# Heavy-Chain and Light-Chain Mutations Against an Elongation Factor Homolog

The target is the transcription elongation factor 1 homolog from Microsporidia.

Target sequence: MGRKKTLRSKMKRKSAKSGLESRFNCPECSNENVVQCKVDKKINRGTAYCTVCNASFTCKINNLSQPIDVYSNWIDNLNENN

Starting antibody, heavy-chain and light-chain variable domains, each numbered sequentially from its own first residue: VH: QVQLVQSGAEVKKPGSSVKVSCKASGGSLSSSAVSWVRQAPGQGLEWMGWILRIFGVPNYAQKFQGRVIITADESSNTAYMELNSLKSEDTAVYYCAKRPDLDGEYYSSFDLFLLGIWGQGTMVTVSS VL: DIVLTQTPLSLPVSLGDQASISCRSSQSLLYSNGETYLHWYLQKPGQSPKLLIYKASNRESGVPDRFSGSGSGTDFTLKISRVEAEDLGVYFCSQALERTPLTFGAGTKLELK

Folding the sequences together gives this model.
């Protein structure tokens, strides 16, 4: 069974891979793995930020929102404006 | 709603450093960038850099790279700008600024850098 | 860097005059989302700048309707239909399309003749 590997992979991904959040490709400059996302549940806002070109996106969130949801909202917003 | 209150005026000698504080009152420093802008006497406005508080990540104008340090402290709701190796041409009023809190569903980075709320300014005089 | 050129640098007026201030950008400030990232600020003597017009033509809350912004692409105008004493000061245009650096025009001083 893969239970020990699954638990180890979960812990490794959370602590080792990105330091804070999973990284994503920037939709503005197209650089890979340069977008960080965070949520701030105190003000119900999430922010995505590109460490290369400084593009960013902030949106409303709810208590169930995760950092990837912020990134998905950014991508959806760009598609709606094309 | 949010007000930005800056530290008091300073007189400095060439070669020294200054650290200006910018405390938010009446609300939080939101997930918007906090920008620092200066104005030499009788001159225009010059952007120095910004910090995106939620990430703690500063960005500096090339002119100030290596001399400016912009930070933010979440626990005290305060942003800071430190300028090192001061010269007489650094004599200016230093402002912090941020976007107003908007009730929009989405904000791009372009909306995040709208400077709707300004601190009162901090005069820094650099003279022998 | 995006350069903003304001004209005139000094605009002497009488109270009640119409005033017009120009800002020209070295690059288009229209973004693909249909928005134009040109803003106007007024700085009265001894005060911080105050946001006046955002995204070329939108008045900030509390700004009187005698102020209007217009223009697109690279050429922008701020108009005051009847200048009042509280309108005197220095007007700056600013662009926020290029975020590092944000840039400002040199300013236009609106002053009494």
């Amino acid at each position: 069974m893969g239970r020990k590997k699954t638990l180890r992979s979960k812990m490794k991904r959370k602590s080792a891979k990105s330091g804070l959040e999973s990284r994503f490709n920037c939709p503005e400059c197209s650089n890979e793995n340069v977008v960080q996302c965070k949520v701030d549940k105190k003000i119900n806002r999430g922010t995505a930020y590109c460490t290369v070109c400084n593009a960013s996106f902030t949106c409303k969130i709810n208590n169930l929102s995760q950092p990837i949801d912020v990134y998905s909202n950014w991508i959806d917003n760009l598609n709606e404006n094309n | 709603q949010v007000q930005l209150v800056q530290s008091g005026a300073e007189v400095k000698k060439p070669g020294s450093s200054v650290k200006v504080s910018c405390k938010a009152s009446g609300g939080s420093l939101s997930s918007s960038a906090v920008s620092w802008v200066r104005q030499a006497p009788g001159q225009g406005l010059e952007w120095m850099g910004w910090i995106l508080r939620i990430f703690g990540v500063p960005n500096y104008a090339q002119k100030f790279q290596g001399r400016v340090i912009i930070t933010a402290d979440e626990s005290s709701n305060t942003a800071y700008m430190e300028l090192n190796s001061l010269k007489s041409e650094d004599t200016a009023v230093y402002y912090c600024a941020k976007r107003p809190d908007l009730d929009g569903e989405y904000y791009s980075s372009f909306d995040l850098f709208l400077l709707g709320i300004w601190g009162q300014g901090t005069m820094v005089t650099v003279s022998s | 860097d995006i350069v903003l050129t304001q004209t005139p640098l000094s605009l002497p007026v009488s109270l009640g005059d119409q005033a017009s201030i120009s800002c020209r950008s070295s690059q288009s400030l229209l973004y693909s989302n249909g928005e134009t990232y040109l803003h106007w600020y007024l700085q009265k003597p001894g005060q911080s700048p105050k946001l006046l017009i955002y995204k070329a033509s939108n008045r900030e809350s509390g700004v009187p309707d005698r102020f209007s912004g217009s223009g697109s692409g690279t050429d922008f105008t701020l108009k005051i239909s009847r200048v009042e004493a509280e309108d005197l000061g220095v007007y700056f245009c600013s662009q926020a399309l290029e975020r590092t650096p944000l840039t400002f025009g040199a300013g236009t001083k609106l002053e009494l003749k």

Every structure and every binding outcome below is computed by a prediction model; these are plausible estimates, and nothing here has been measured.

## Heavy-chain Leu52Trp + Phe55Thr

Problem: The template, meaning the best design so far, is here the starting antibody. Its heavy-chain Leu52 rests against target Tyr49, while heavy-chain Phe55 covers target Gln36, Cys37, Lys38, Thr47 and Tyr49. What do Leu52Trp and Phe55Thr do together?

Solution: The variant ranks worse, so the template stays. The model places neither new side chain reliably. A likely factor is that threonine offers far less surface than phenylalanine, though the pair doesn't separate the two mutations.

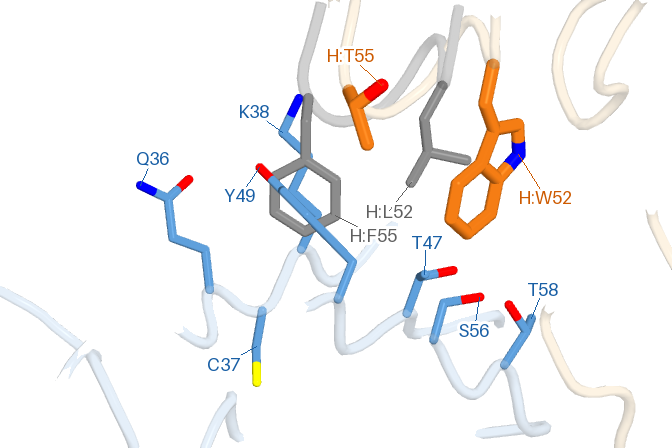
Heavy-chain Leu52Trp and Phe55Thr near target Lys38, Thr47 and Tyr49, with old side chains gray, new ones orange and target residues blue. In every panel, a dashed line is a polar contact in that particular model; some don't hold up in repeat predictions, and the text doesn't count them.

## Heavy-chain Gly104Gln + Ser109Asn

Problem: Heavy-chain Gly104 hydrogen-bonds to target Arg45 through its backbone. Heavy-chain Ser109 sits against target Ala55 and Ser56, bonding to Ser56 through both backbone and side chain. Can both residues grow into larger polar ones?

Solution: Predicted affinity is essentially unchanged, and the template is kept. Gln104 retains the backbone bond to Arg45. Asn109 keeps all of serine's contacts and adds a hydrogen bond to target Glu28, probably because it is still compact and polar.

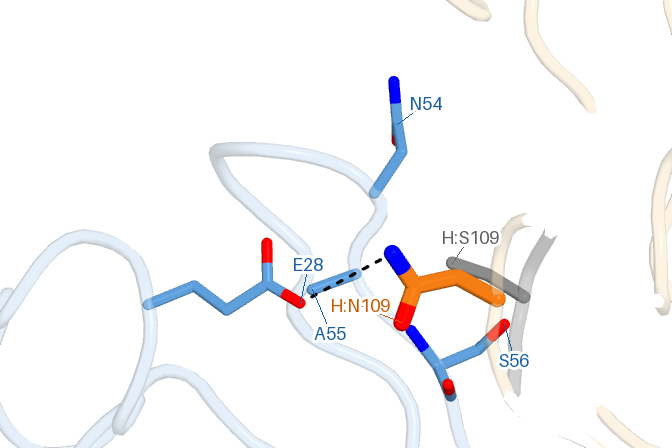
Heavy-chain Ser109Asn beside target Glu28, Asn54, Ala55 and Ser56.

## Heavy-chain Ser109Phe + light-chain Ser32Ile

Problem: The same heavy-chain Ser109, with its bonds to target Ser56, now becomes phenylalanine. Light-chain Ser32, which has no steady target contact, becomes isoleucine. How does the variant compare?

Solution: By the score it is inferior to the template, which remains in place. Neither new residue has a dependable modelled position. Phenylalanine may simply be too large for a spot that serine fills with a small polar group.

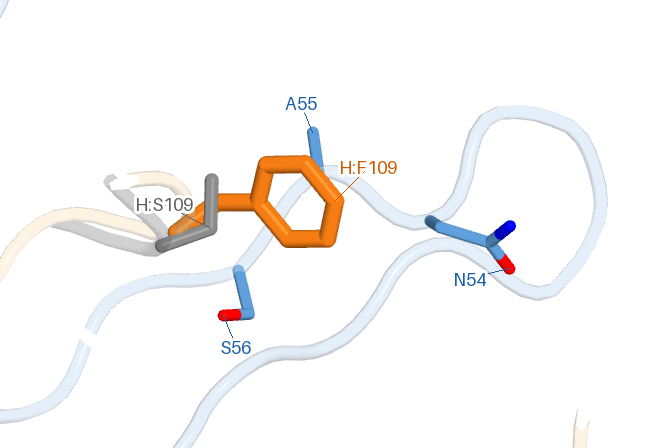
Heavy-chain Ser109Phe beside target Asn54, Ala55 and Ser56.

## Heavy-chain Tyr107Thr + Leu112Pro

Problem: Heavy-chain Tyr107 hydrogen-bonds to target Arg45, lies against Arg45 and Thr58, and pairs backbone to backbone with Thr58. Heavy-chain Leu112 only grazes target Ser56 and Thr58. What follows from Tyr107Thr and Leu112Pro?

Solution: The modelled interface deteriorates, and the template is unchanged. No trustworthy contacts can be read for either replacement. Threonine lacks tyrosine's broad ring, which may matter here, but proline could equally be responsible.

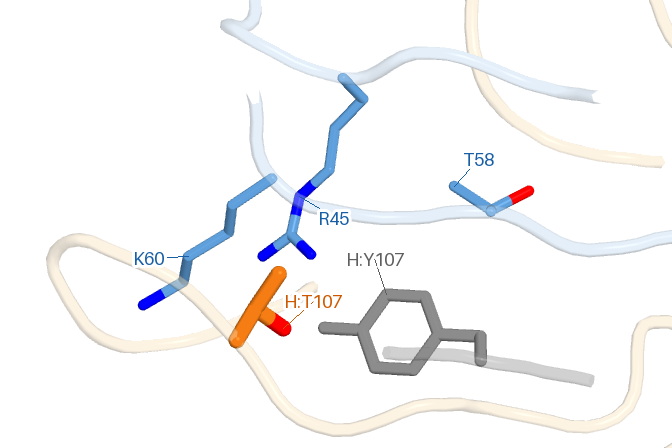
Heavy-chain Tyr107Thr, laid onto the earlier design's pose, near target Arg45, Thr58 and Lys60.

## Heavy-chain Val57Leu + Tyr106Glu

Problem: Heavy-chain Val57 touches target Tyr49, and heavy-chain Tyr106 lies against target Phe57, Cys59 and Asn73. Does the interface tolerate leucine at 57 and a charged glutamate at 106?

Solution: The variant ranks about level with the template, which is retained. Leu57 still meets Tyr49. Glu106 loses the aromatic contacts but pairs its backbone with target Lys60, a role heavy-chain Glu105 gives up as it takes over Gly104's backbone bond to Arg45. These gains and losses may roughly cancel.

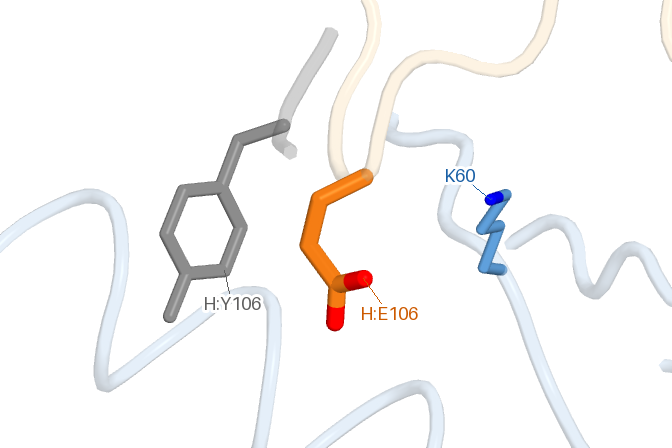
Heavy-chain Tyr106Glu near target Lys60, with the old binder laid onto the new pose.

## Heavy-chain Asn59Ser + Leu102Val

Problem: Heavy-chain Asn59 hydrogen-bonds to target Tyr49 and Asn54, while heavy-chain Leu102 makes only marginal contact with target Arg45. Can both be trimmed?

Solution: Predicted affinity is lower, so neither mutation is carried forward. The model gives no firm placement for Ser59 or Val102. Serine is shorter than asparagine and may not reach both of its partners.

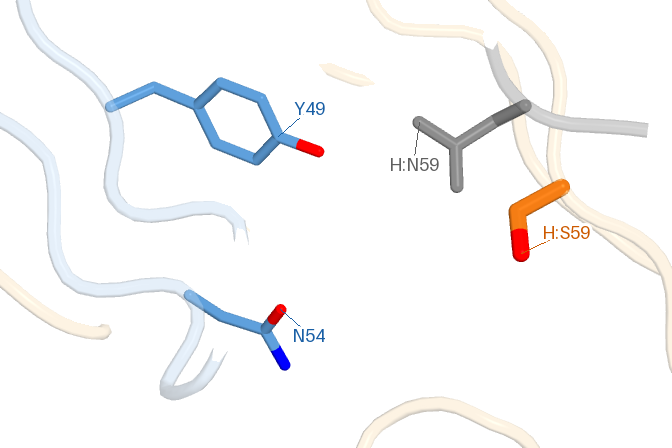
Heavy-chain Asn59Ser beside target Tyr49 and Asn54.

## Heavy-chain Leu52Gln + light-chain Tyr31Asp

Problem: Heavy-chain Leu52 rests on target Tyr49, and light-chain Tyr31 hydrogen-bonds to target Glu28. What happens when the first becomes glutamine and the second aspartate?

Solution: This variant ranks worse, leaving the template as it was. Neither new side chain settles into a confident position. Aspartate would put a negative charge near the negative Glu28, a probable penalty, although Leu52Gln may contribute as well.

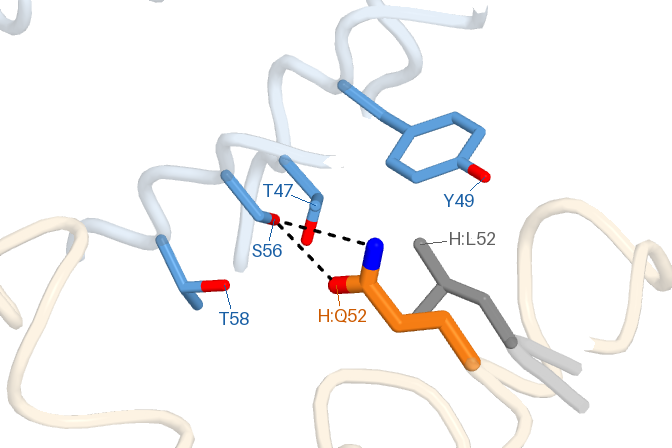
Heavy-chain Leu52Gln near target Thr47, Tyr49, Ser56 and Thr58.

## Heavy-chain Leu52Thr + Tyr106Leu

Problem: Heavy-chain Leu52 is again the residue against target Tyr49, and heavy-chain Tyr106 covers target Phe57, Cys59 and Asn73. How does the interface respond to threonine at 52 and leucine at 106?

Solution: The modelled interface deteriorates badly, and the template holds. Contacts for the new residues are too uncertain to interpret. Threonine is smaller and more polar than leucine, and leucine lacks tyrosine's ring; either loss could be behind the drop.

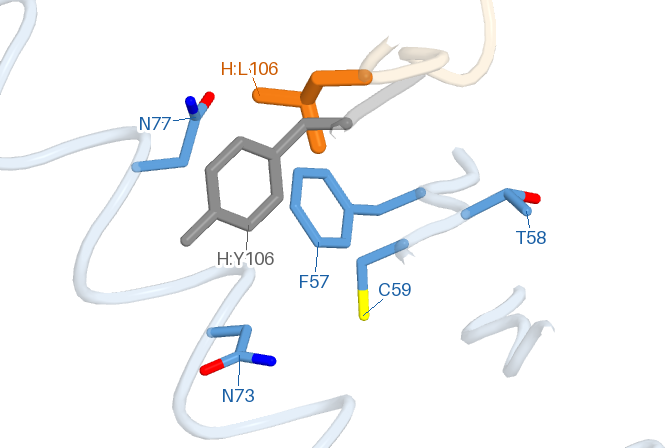
Heavy-chain Tyr106Leu, laid onto the earlier design's pose, near target Phe57, Cys59, Asn73 and Asn77.

## Heavy-chain Tyr106Val + Ser109Tyr

Problem: Heavy-chain Tyr106 meets target Phe57, Cys59 and Asn73, and heavy-chain Ser109 bonds to target Ser56 while touching Ala55. What if valine replaces the tyrosine and tyrosine replaces the serine?

Solution: By the score the variant is inferior, and the template carries on. Neither replacement is modelled with confidence. As with phenylalanine, a large ring at 109 may not fit, but Tyr106Val could also account for the result.

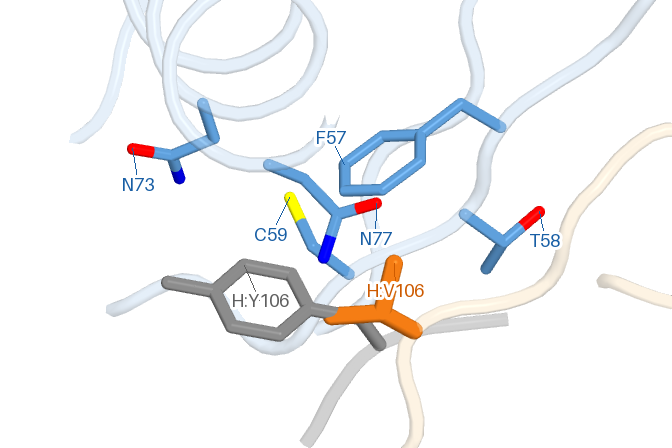
Heavy-chain Tyr106Val, laid onto the earlier design's pose, near target Phe57, Cys59, Asn73 and Asn77.

## Heavy-chain Ser31Tyr + Asn59Leu

Problem: Heavy-chain Ser31 lightly brushes target Ile43, Arg45, Thr47 and Thr58. Heavy-chain Asn59 hydrogen-bonds to target Tyr49 and Asn54. Are tyrosine and leucine acceptable in their places?

Solution: Predicted affinity falls, and the template is not replaced. No settled position emerges for either residue. Leucine's side chain cannot hydrogen-bond, so losing asparagine's polar contacts is a reasonable suspect.

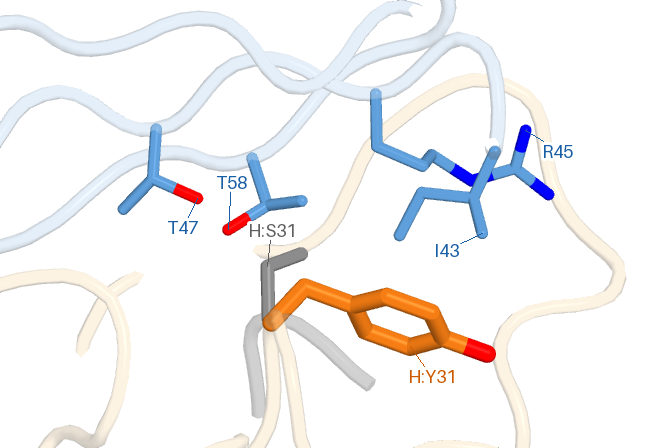
Heavy-chain Ser31Tyr near target Ile43, Arg45, Thr47 and Thr58.

## Heavy-chain Gly104Glu + Leu114Ile

Problem: Heavy-chain Gly104 offers target Arg45 a backbone hydrogen bond, and heavy-chain Leu114 has no steady target contact. What do glutamate at 104 and isoleucine at 114 change?

Solution: The variant ranks better and becomes the new template, with both mutations carried forward. Glu104 keeps the backbone bond, Ile114 still has no steady contact, and a salt bridge from heavy-chain Glu74 to target Lys42 disappears. The listed contacts don't explain the gain; a negative charge near positive Arg45 may help.

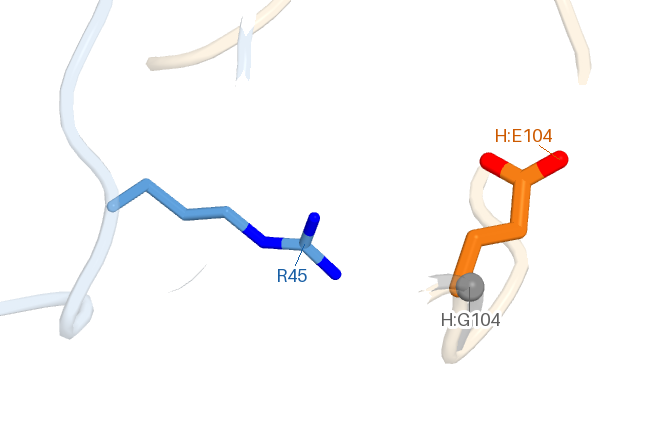
Heavy-chain Gly104Glu beside target Arg45.

## Heavy-chain Ile54Met + Phe55Asn

Problem: In the new template, heavy-chain Ile54 makes a backbone hydrogen bond to target Lys38 and lies against Lys38 and Thr47. Heavy-chain Phe55 covers target Gln36, Cys37, Lys38, Thr47 and Tyr49. Can methionine and asparagine take over?

Solution: The modelled interface deteriorates, so the template stays. Met54 touches only Thr47 and loses the Lys38 bond, while Asn55 has just a faint contact with Tyr49. Small, polar asparagine probably cannot replace phenylalanine's broad nonpolar surface.

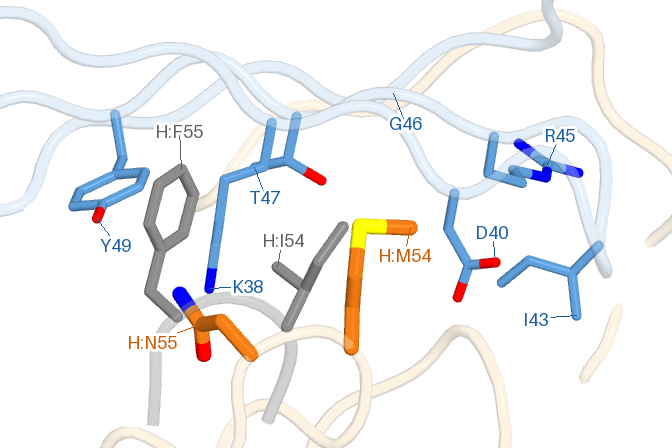
Heavy-chain Ile54Met and Phe55Asn near target Lys38, Thr47 and Tyr49.

## Heavy-chain Glu105Trp + Tyr106Leu

Problem: Heavy-chain Glu105 pairs its backbone with target Lys60 and forms a salt bridge with it. Heavy-chain Tyr106 lies against target Phe57, Cys59 and Asn77, with a hydrogen bond to Asn77. What do Glu105Trp and Tyr106Leu do?

Solution: The variant ranks far worse, and neither mutation is kept. The model cannot place the new pair convincingly. Tryptophan has no negative charge to offer Lys60, one likely cost beside the loss of tyrosine's ring.

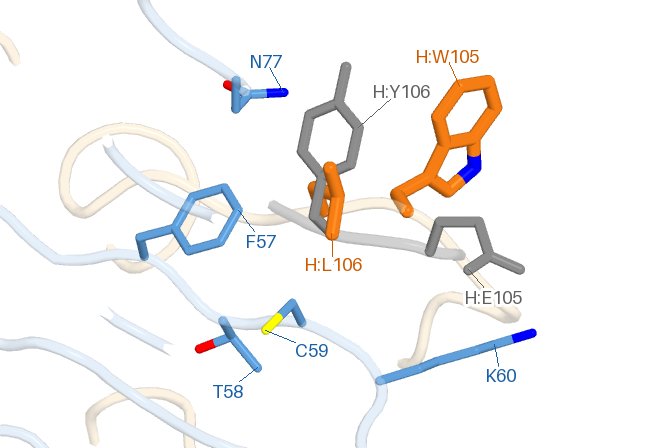
Heavy-chain Glu105Trp and Tyr106Leu near target Phe57, Cys59, Lys60 and Asn77.

## Heavy-chain Glu105Gln + Tyr106Trp

Problem: The same two neighbors change again: Glu105, in its salt bridge with target Lys60, becomes glutamine, and Tyr106, against target Phe57, Cys59 and Asn77, becomes tryptophan. How does this variant fare?

Solution: Predicted affinity is higher, and the variant becomes the template. Gln105 keeps only the backbone pairing. Trp106 retains the three neighbors without tyrosine's hydrogen bond to Asn77. Its larger aromatic surface may outweigh the polar losses, though the pair leaves this unproven.

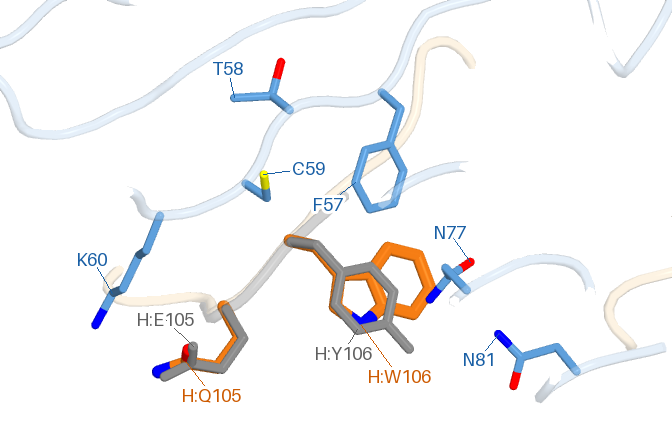
Heavy-chain Glu105Gln and Tyr106Trp near target Phe57, Cys59, Lys60 and Asn77.

## Heavy-chain Trp106Tyr + Leu112Tyr

Problem: Heavy-chain Trp106 now lies against target Phe57, Cys59 and Asn77, and heavy-chain Leu112 slightly touches target Ser56. What if both become tyrosine?

Solution: By the score this is inferior to the template, which keeps Trp106. Tyr106 regains its hydrogen bond to Asn77, and Tyr112 gains one to Ser56. Extra hydrogen bonds evidently don't guarantee a better rank; tryptophan's lost surface may be the cost.

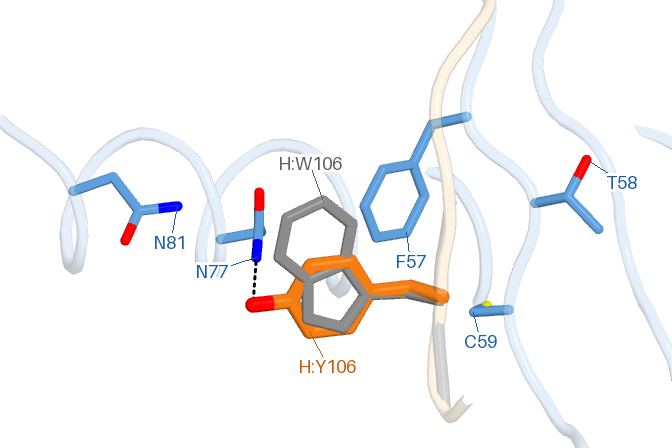
Heavy-chain Trp106Tyr near target Phe57, Cys59 and Asn77.

## Heavy-chain Ser28Phe + Tyr107Phe

Problem: Heavy-chain Ser28 is at the edge of contact with target Ile43. Heavy-chain Tyr107 pairs its backbone with target Thr58 and lies against it. Does phenylalanine work at both positions?

Solution: The two designs come out practically equal, so the template is retained. Phe28 now rests on Ile43, and Phe107 preserves both contacts with Thr58. The ring at 107 probably matters more than its hydroxyl in this pose.

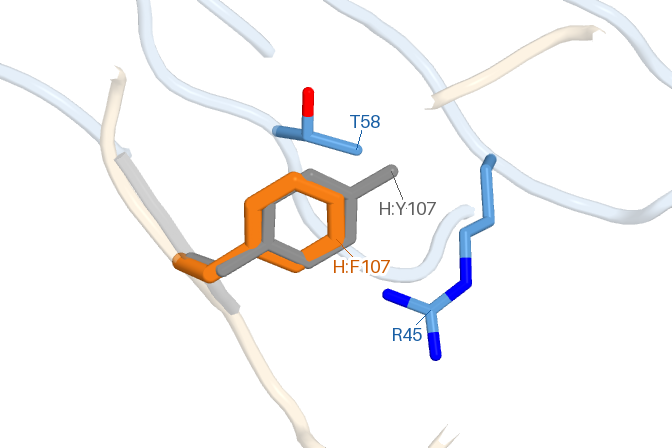
Heavy-chain Tyr107Phe beside target Arg45 and Thr58.

## Heavy-chain Gln105Glu + Ser108Thr

Problem: Heavy-chain Gln105 holds target Lys60 by backbone pairing alone, and heavy-chain Ser108 just reaches target Ser56 and Phe57. What do a return to glutamate at 105 and threonine at 108 bring?

Solution: The modelled interface improves, and both mutations enter the template. Glu105 keeps the pairing, lies against Lys60 and restores the salt bridge, so opposite charges are a likely contributor. Thr108 has the same slight contacts as serine, and heavy-chain Ser109 gains a backbone bond to Ser56.

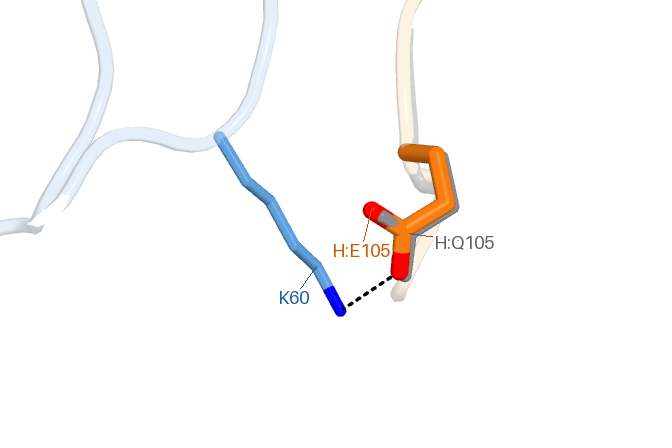
Heavy-chain Gln105Glu beside target Lys60.

## Heavy-chain Glu105Asp + Trp106Tyr

Problem: Heavy-chain Glu105 pairs with, lies against and forms a salt bridge to target Lys60, while heavy-chain Trp106 covers target Phe57, Cys59 and Asn77. Can the slightly smaller aspartate and tyrosine do the same work?

Solution: The variant ranks worse, and the template stands. Asp105 keeps the pairing and the salt bridge but no longer lies against Lys60. Tyr106 keeps its neighbors and adds a hydrogen bond to Asn77. Reduced side-chain surface at both positions is a plausible reason.

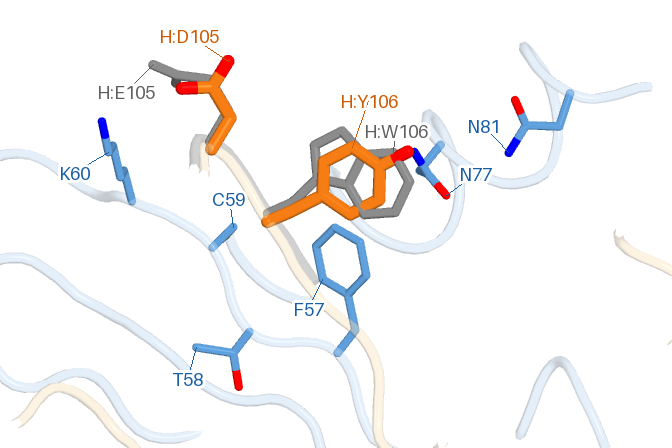
Heavy-chain Glu105Asp and Trp106Tyr near target Phe57, Cys59, Lys60 and Asn77.

## The final design

The best design overall is this last template. It differs from the starting antibody by heavy-chain Gly104Glu, Tyr106Trp, Ser108Thr and Leu114Ile, and is predicted to rank far better, with moderate confidence in its modelled interface.

Final sequences: VH: QVQLVQSGAEVKKPGSSVKVSCKASGGSLSSSAVSWVRQAPGQGLEWMGWILRIFGVPNYAQKFQGRVIITADESSNTAYMELNSLKSEDTAVYYCAKRPDLDEEWYTSFDLFILGIWGQGTMVTVSS VL: DIVLTQTPLSLPVSLGDQASISCRSSQSLLYSNGETYLHWYLQKPGQSPKLLIYKASNRESGVPDRFSGSGSGTDFTLKISRVEAEDLGVYFCSQALERTPLTFGAGTKLELK

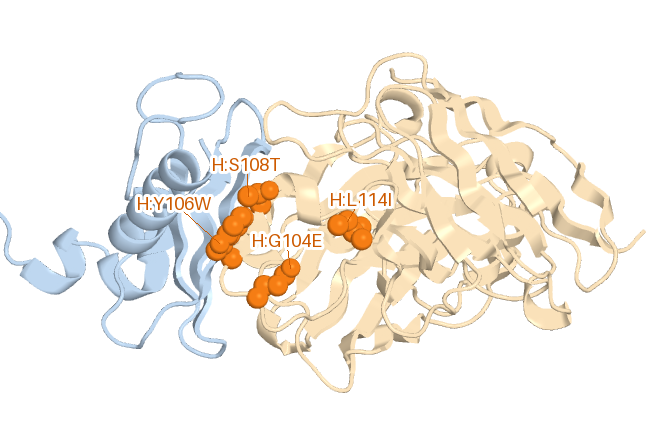
The whole final complex, target pale blue and binder pale orange, with side chains that differ from the start shown as orange spheres.

## What this target wants from a binder

The predictions favor a heavy-chain-led interface. Phe55 should stay broad and nonpolar across target Lys38, Thr47 and Tyr49; variants with threonine or asparagine there rank worse. Leu52 suits Tyr49 better than tryptophan, glutamine or threonine in the pairs tried, and Asn59 is favored for its polar contacts over serine or leucine.

Near the target's positive residues, negative charge looks useful: Glu105 at Lys60, and perhaps Glu104 near Arg45. At 106, tryptophan against Phe57, Cys59 and Asn77 is the favored choice. Leucine and valine accompany losses, while glutamate is neutral in its one pairing. An aromatic ring suits 107, where phenylalanine serves about as well as tyrosine. Position 109 favors a small polar residue, serine or asparagine, beside Ser56.

What to avoid is large rings at 109, small polar residues at 55, and a negative charge at light-chain 31 near Glu28. Because mutations came in pairs, these remain leanings of the model, not isolated effects.